# Side-chain swaps in a minibinder against a Brassica Ead/Ea22-like family protein

The target was an Ead/Ea22-like family protein from Brassica.

Target sequence: MKRPMEDVYGADAVEGYNKGKMETTEHYRALLRLAKEQRQSESEWNDASSKVNSIAARMEFLDAIIKAEGKFDLVAELETLTAQHCEAEAELGAVKVIDPDWCKLHEKWMLDD

Starting binder sequence: SSVLRRLAGNPEQRQILLDALVRVVEFLIRSGVSMDEITRFIMEIVRDYGLDEVEPDLRRILRDARNN

Predicted complex (target, then binder):
Amino acid sequence: MKRPMEDVYGADAVEGYNKGKMETTEHYRALLRLAKEQRQSESEWNDASSKVNSIAARMEFLDAIIKAEGKFDLVAELETLTAQHCEAEAELGAVKVIDPDWCKLHEKWMLDD
Amino acid sequence: SSVLRRLAGNPEQRQILLDALVRVVEFLIRSGVSMDEITRFIMEIVRDYGLDEVEPDLRRILRDARNN
């Protein structure tokens, strides 16, 4: 448990907990909900980022091959990937990753309480 | 800067690079490019882009594609 341990400095924290277990429980529940939301938004960002990187790598592989040989009709596929990359970048840019200030949230209700 | 080098240099993103190669190889095979030419092109890219870290994985992918 990362809850504050009883220690020499714990007298004020213990009194804060004695003000209301319901209030403390609601604070922890809010933090857990934010952590779930952060993890979900990070996962969404990672998926979108991976898609962008995958398409970009395929484009770079093909571009290198086209420049090395010029024998193959790869331009149409590169144009298709370019359009897909643009769309993937737009999708990535629309993802919002929440970034709560965990220290200030914890500091606020530990110190106030 | 090079996407290939960046993905190859990050162990957590390396699989993205390897999966991208599989897709490019599948496309080239469907386009009628021989496995010998595909192998030569990919190994030249490894050399030119400094992808030594992933060369064993790339060779495994090419070997698997040749045996299919």

Every structure and binding outcome described here was computed, and none was measured.

## Step 1: L4A + L21K

The affinity of the L4A + L21K variant was estimated to be far lower than that of the starting design, which remained the incumbent. L4, in the binder's first helix, had rested against target A57, E60 and F61 and made a backbone hydrogen bond to E60. Binder L21, in the second helix, had also met F61. The variant could not be placed reliably on the target. Shortening one leucine and giving the other a charge probably stripped nonpolar cover from the same aromatic ring.

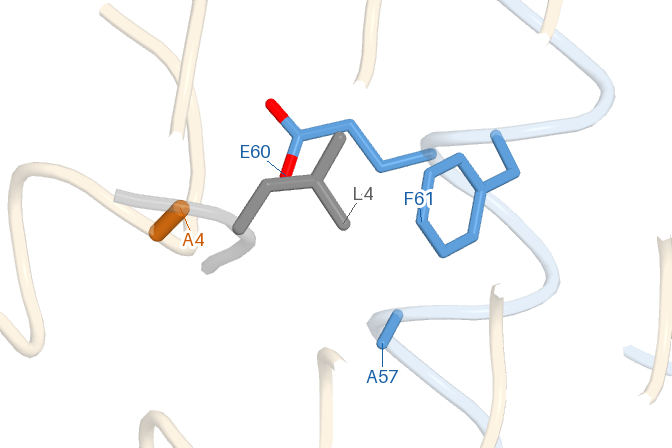
L4A laid onto the earlier pose, with the old side chain gray, the new one orange, and target A57, E60 and F61 blue. Dashes in these pictures mark polar contacts in a single prediction; the description keeps to bonds found in a majority of the models.

## Step 2: R23D

On evaluation, the R23D binder was predicted to bind about as strongly as the incumbent, and the swap was not kept. R23, in the binder's second helix, had lain against target R58, bringing like charges together. Aspartate removed that pairing and still touched R58, but formed no salt bridge. Reversing the charge was apparently not enough by itself.

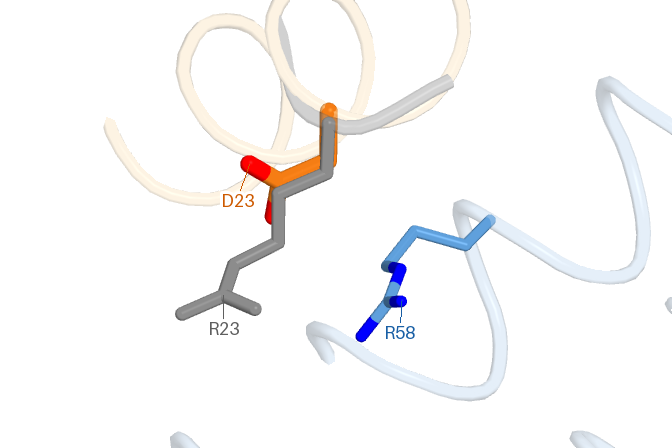
R23D beside target R58.

## Step 3: L7Y + L28S

With L7Y + L28S made, recognition of the target was expected to continue essentially unaltered, and the incumbent stood. Binder L7, in the first helix, had touched target N53, and binder L28, in the second, had touched target L74. In the variant the pose shifted: the tyrosine met target F72, the serine had no lasting partner, and binder F41 reached target A57. New contacts may have offset lost ones, so the tie said little about either swap in the original pose.

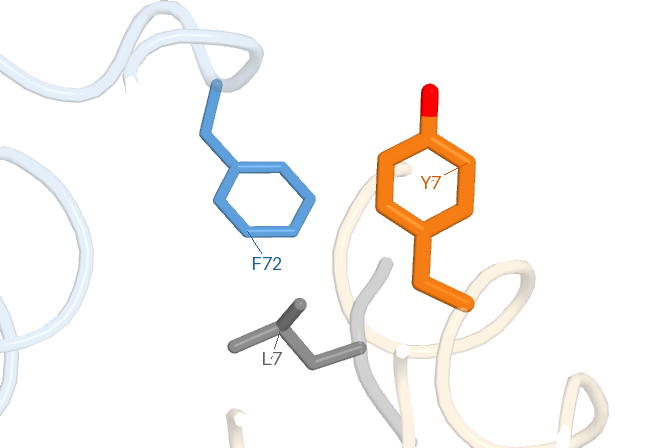
L7Y and target F72, with the old binder laid onto the new pose.

## Step 4: L4R + Y49H

The modelled interaction between the target and the L4R + Y49H variant suffered severely, and both swaps were dropped. Binder L4 and the third-helix residue Y49 had both leaned on target E60, but no dependable pose emerged once they were replaced. Although arginine might seem a natural partner for glutamate, position 4 also faced target A57 and F61, nonpolar neighbors that would poorly accommodate a charge. The smaller ring of histidine may have added to the loss.

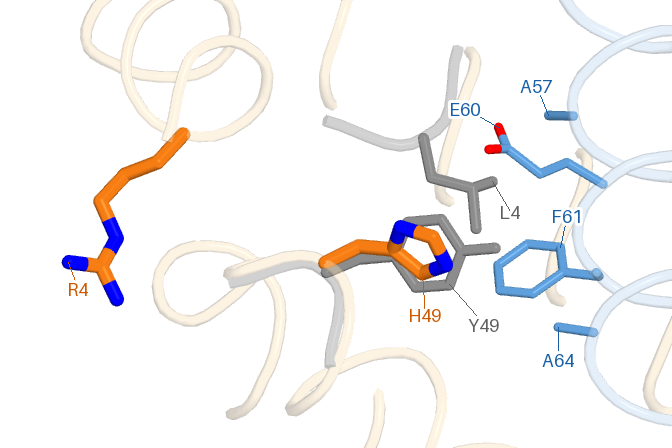
L4R + Y49H laid onto the earlier pose, with target A57, E60, F61 and A64.

## Step 5: R6K + E37F

Given R6K + E37F, the model expected greatly diminished binding, and the incumbent was retained. R6, in the binder's first helix, had hydrogen-bonded to target N53, while E37, in its third, had only grazed target F72. The variant's position on the target was uncertain. Lysine preserves arginine's charge but not its reach or hydrogen-bonding geometry, and phenylalanine put bulk at the edge of the interface. Either could have been responsible.

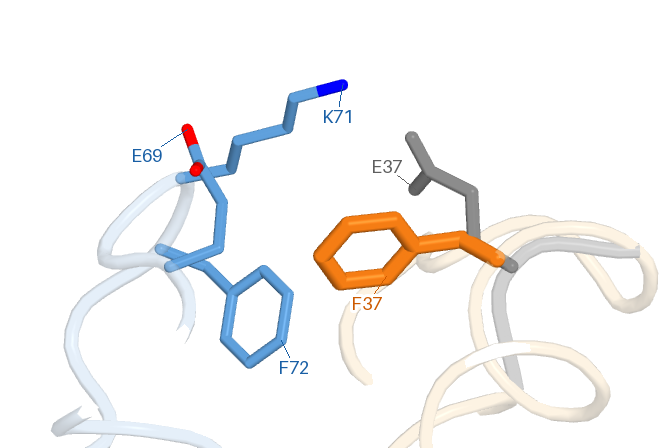
E37F near target E69, K71 and F72.

## Step 6: I16H + R23W

The estimated affinity of I16H + R23W fell below that of the incumbent, and the pair was discarded. Both swaps lay in the binder's second helix, where I16 had nestled against target S50, N53 and S54, and R23 against target R58. No trustworthy pose showed what replaced these contacts. Rigid rings may have fitted this stretch of target helix less well than the side chains they displaced.

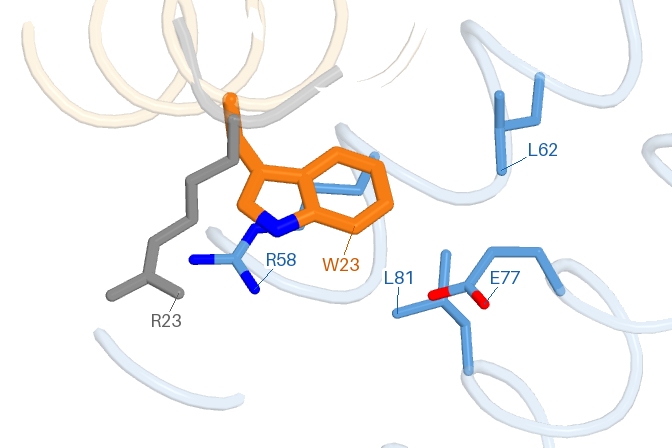
R23W with target R58, L62, E77 and L81.

## Step 7: R23E + V33I

When evaluated, the R23E + V33I binder was predicted to bind more strongly, and it became the incumbent. The partners were unchanged: binder E23 lay against target R58, and binder I33, in the loop after the second helix, against target F72. Glutamate offered a complementary charge with more reach than the aspartate of step 2, while isoleucine offered the aromatic ring more nonpolar surface. Both were plausible gains, but neither swap was tested alone.

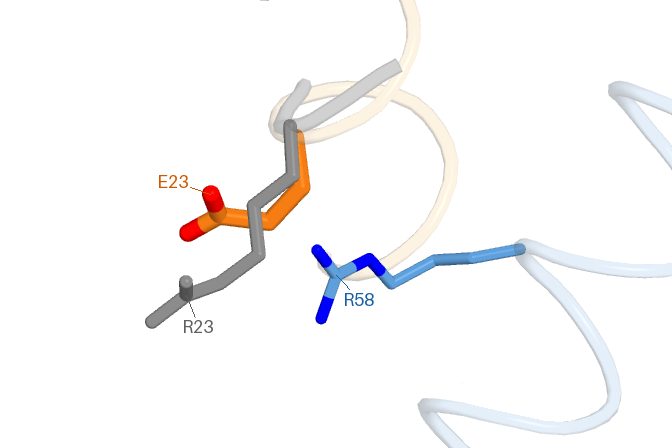
R23E beside target R58.

## Step 8: L4I + Q13L

Once L4I + Q13L was introduced, recognition was expected to deteriorate, so neither swap was carried forward. Binder I4 kept the backbone hydrogen bond to target E60 and the packing with E60 and F61, but lost A57. In the binder's second helix, Q13 had brushed target N53, whereas L13 found no consistent partner. A new salt bridge from binder R40 to target E69 and a hydrogen bond from binder Y49 to target E60 did not compensate. Isoleucine branches closer to the backbone than leucine, so shape may have mattered at position 4.

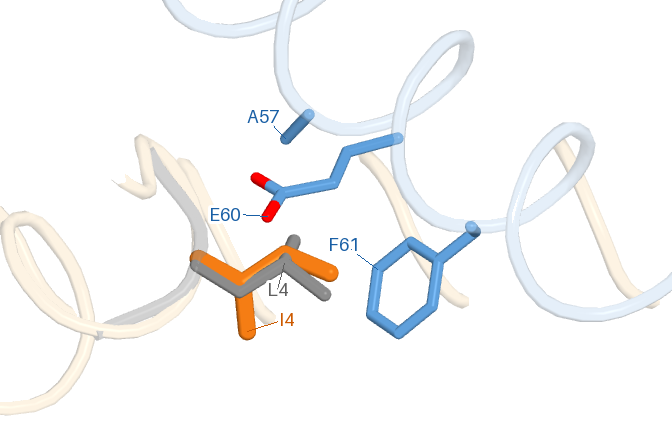
L4I with target A57, E60 and F61.

## Step 9: V3F + F27Y

The computed interaction with the V3F + F27Y variant suffered, leaving the incumbent in place. In the binder's first helix, F3 retained valine's packing with target A56 and A57 and extended it to N53 and E60. However, binder positions 2, 3 and 4 lost their hydrogen bonds to target E60, with only binder S1 supplying a replacement, and binder R6 lost its bond to target N53. In the second helix, Y27 met target L74 and E77 just as F27 had. The bulkier residue 3 probably unsettled the binder's N-terminus, although its effect was not isolated.

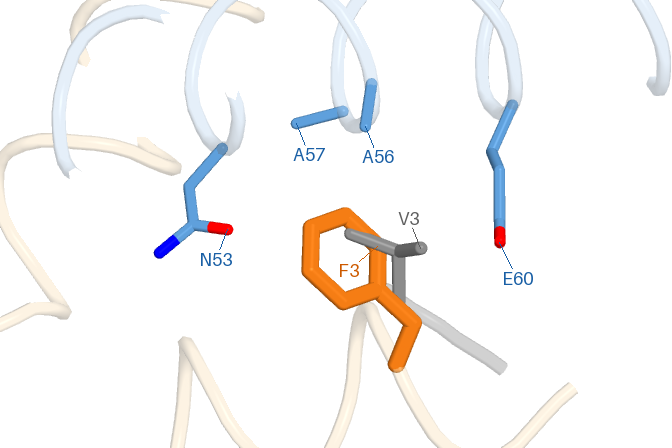
V3F with target N53, A56, A57 and E60.

## Step 10: L4V + I16S

For L4V + I16S, the model anticipated much weaker binding, and the pair was set aside. Binder L4 had covered target A57, E60 and F61, and binder I16 had covered target S50, N53 and S54 along the same helix. Both replacements were smaller, and serine was also polar. The variant had no well-defined pose, perhaps because two neighboring patches of packing were thinned at once.

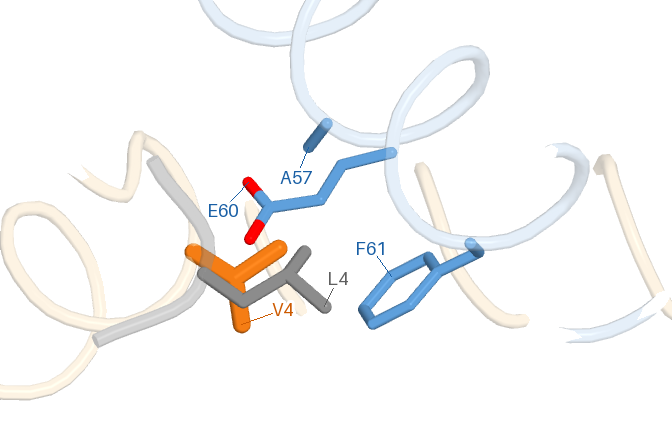
L4V with target A57, E60 and F61.

## Step 11: A20L

The A20L variant's affinity was estimated to lie far below the incumbent's, and alanine was retained. A20, in the binder's second helix, had sat directly against target R58, and with leucine there the binder could no longer be positioned with confidence. Because this swap came alone, the loss belonged to position 20. The likely reason was crowding where the helices approached closely enough for a methyl group to make contact.

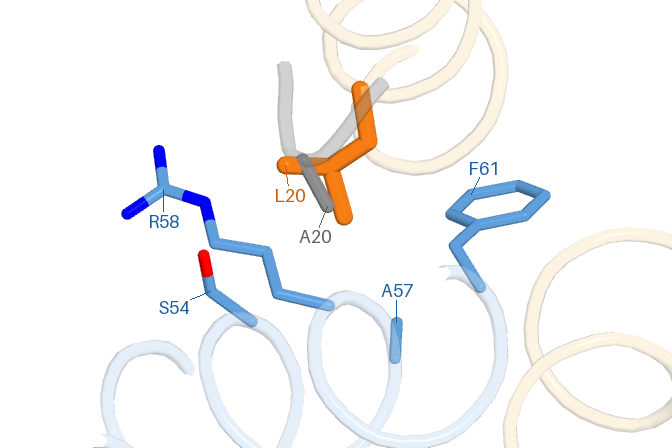
A20L with target S54, A57, R58 and F61.

## Step 12: I33A + E37V

Evaluation of I33A + E37V gave a binder predicted to bind far more weakly, and the incumbent stayed. The binder's loop residue I33 had pressed on target F72, while its E37 had lightly touched target K71 and F72. No reliable arrangement was found for the variant. Alanine presumably left F72 less covered, and valine removed a negative charge near K71. As in step 5, replacing E37 accompanied a large decline, but a second swap obscured its share.

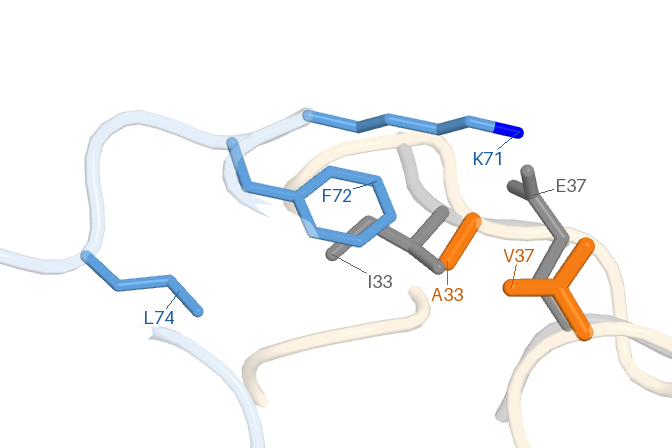
I33A + E37V with target K71, F72 and L74.

## Step 13: V24I + F27K

With V24I + F27K in the binder's second helix, recognition was predicted to worsen, and the swaps were not adopted. Binder I24 kept valine's contacts with target R58 and F61. Binder K27 formed a salt bridge with target E77 but gave up phenylalanine's contact with target L74. Elsewhere, binder L28 gained target I65, and binder A20 parted from target R58. The ion pair may not have repaid the lost nonpolar packing, or the larger residue 24 may have eased the helices apart.

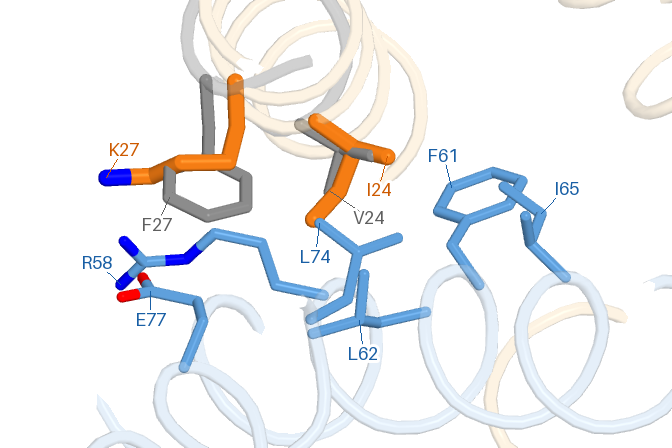
V24I + F27K with target R58, F61, L62, I65, L74 and E77.

## Step 14: L4R + F27L

The predicted interaction between the target and the L4R + F27L variant suffered heavily, and the incumbent was unchanged. Binder L4 had engaged target A57, E60 and F61, and binder F27 had engaged target L74 and E77. The new pose was too uncertain to interpret. The recurrence of L4R after step 4 cast suspicion on the arginine and left the effect of F27L open.

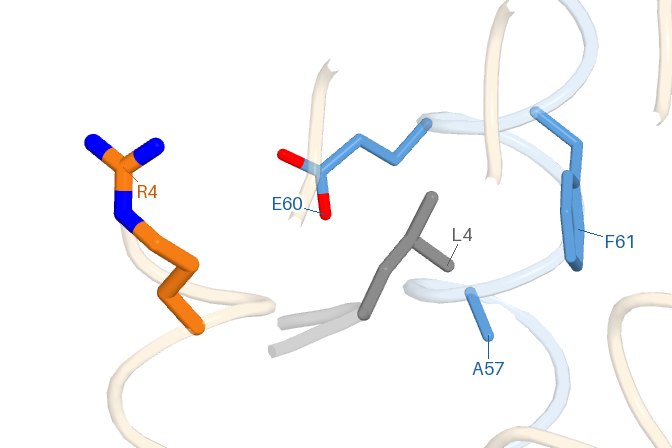
L4R laid onto the earlier pose, with target A57, E60 and F61.

## Step 15: F41L

Given F41L, the model expected greatly improved binding, and this variant, still carrying R23E + V33I, became the incumbent. F41, in the binder's third helix, had contacted target I65, E69 and F72. Leucine kept I65 and F72, while E69 now formed a salt bridge with binder R40. A smaller, more adaptable nonpolar side chain probably fitted better where the target's helix gave way to a loop. The same bridge had appeared in a losing variant in step 8, so it was no guarantee of a gain.

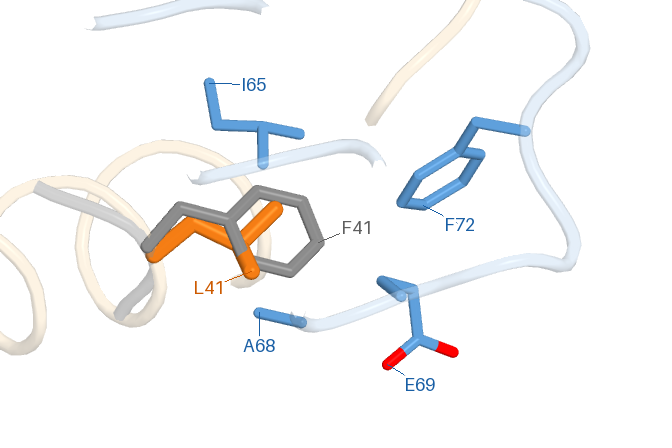
F41L with target I65, A68, E69 and F72.

## Step 16: L7N + I45Y

The affinity of L7N + I45Y was estimated to be lower than the incumbent's, and neither swap was kept. Binder N7 only skimmed target N53, against which leucine had packed. In the binder's third helix, Y45 met target F61 and A64 as isoleucine had. Binder V3 and L17 gained target N53, and binder Q13 hydrogen-bonded to target S50, but binder L4 lost target A57 and E60, including its backbone hydrogen bond. The cost therefore seemed at least partly indirect, arising from a loosened first helix.

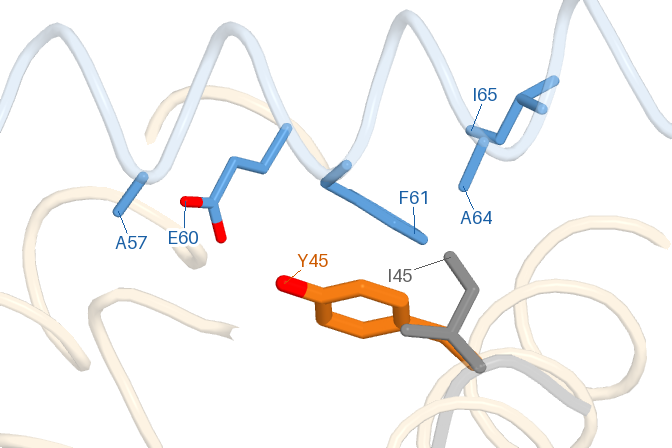
I45Y with target A57, E60, F61, A64 and I65.

## Step 17: F27L + S31K

On evaluation, F27L + S31K was predicted to bind more strongly and took over as the incumbent. S31, in the binder's second helix, had lacked a stable partner. Lysine there lay along target L74 and E77, formed a salt bridge with E77 and hydrogen-bonded to the backbone of target D73. Binder L27 exchanged target L74 for L62 while keeping E77, and binder L28 gained target I65. Unlike step 13, this pair supplied E77 with a positive charge while leaving position 27 nonpolar, which may explain its joint benefit.

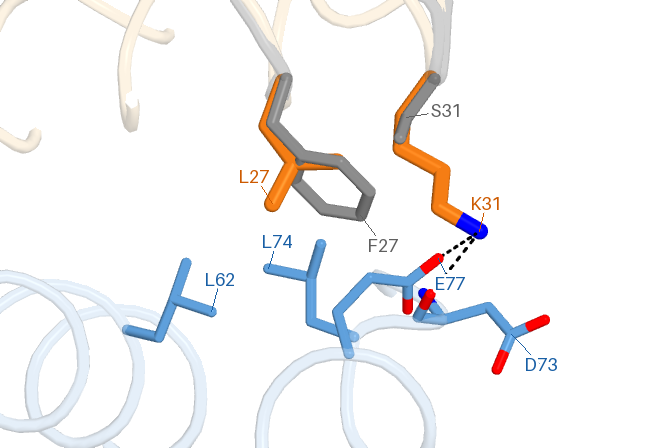
F27L + S31K with target L62, D73, L74 and E77.

## Step 18: L17V + L27V

With L17V + L27V made, recognition was expected to remain much the same, and the incumbent was kept. In the binder's second helix, V17 preserved leucine's contact with target F61, whereas V27 lost target L62 and only grazed L74 and E77. Binder A20 gained contact with target F61. That may have compensated, or close packing at position 27 may have mattered little with binder K31 present.

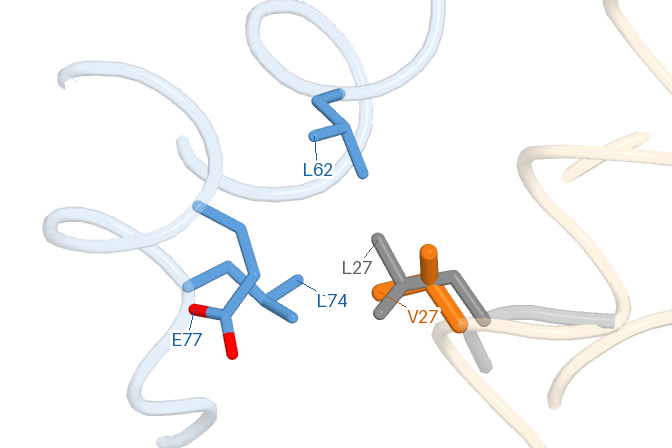
L27V with target L62, L74 and E77.

## The highest-ranked design

The best of the series was the step 17 variant, which differed from the start by R23E + F27L + S31K + V33I + F41L. It was predicted to bind far better than the starting design, and its interface was modelled with confidence.

Final binder sequence: SSVLRRLAGNPEQRQILLDALVEVVELLIRKGISMDEITRLIMEIVRDYGLDEVEPDLRRILRDARNN

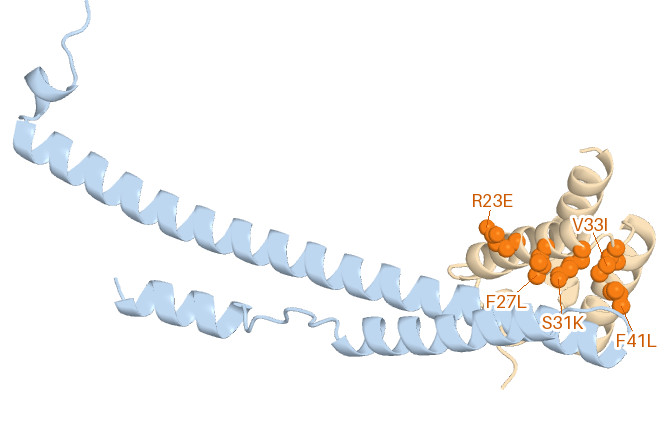
The whole final complex, with the target pale blue, the binder pale orange and the side chains that differ from the start as orange spheres.

## What the target wanted from a binder

The predictions favored moderately sized nonpolar side chains around two aromatic residues of the target. Binder L4, L17, L21, V24 and I45 surrounded target F61, while binder I33 and L41 met target F72. Single swaps gave the firmest lessons: leucine was much preferred to phenylalanine at binder position 41, and alanine to leucine at position 20. Every variant that replaced binder L4 fared worse, although each carried a second swap.

Around this core, the favored design paired complementary charges. Binder K31, E37 and R40 formed salt bridges with target E77, K71 and E69, respectively, and binder E23 lay against target R58. The binder's N-terminus hydrogen-bonded to target E60 and its R6 to target N53, while its I16 covered target S50, N53 and S54.

The predictions argued most clearly against bulk at binder position 20. Paired swaps also suggested avoiding large rings at binder positions 3 and 45, charges at 4, 21 and 27, polar residues at 16, a shortened side chain at 33, and the loss of E37. Added contacts were most promising when the existing packing and the hydrogen bonds to target E60 survived alongside them.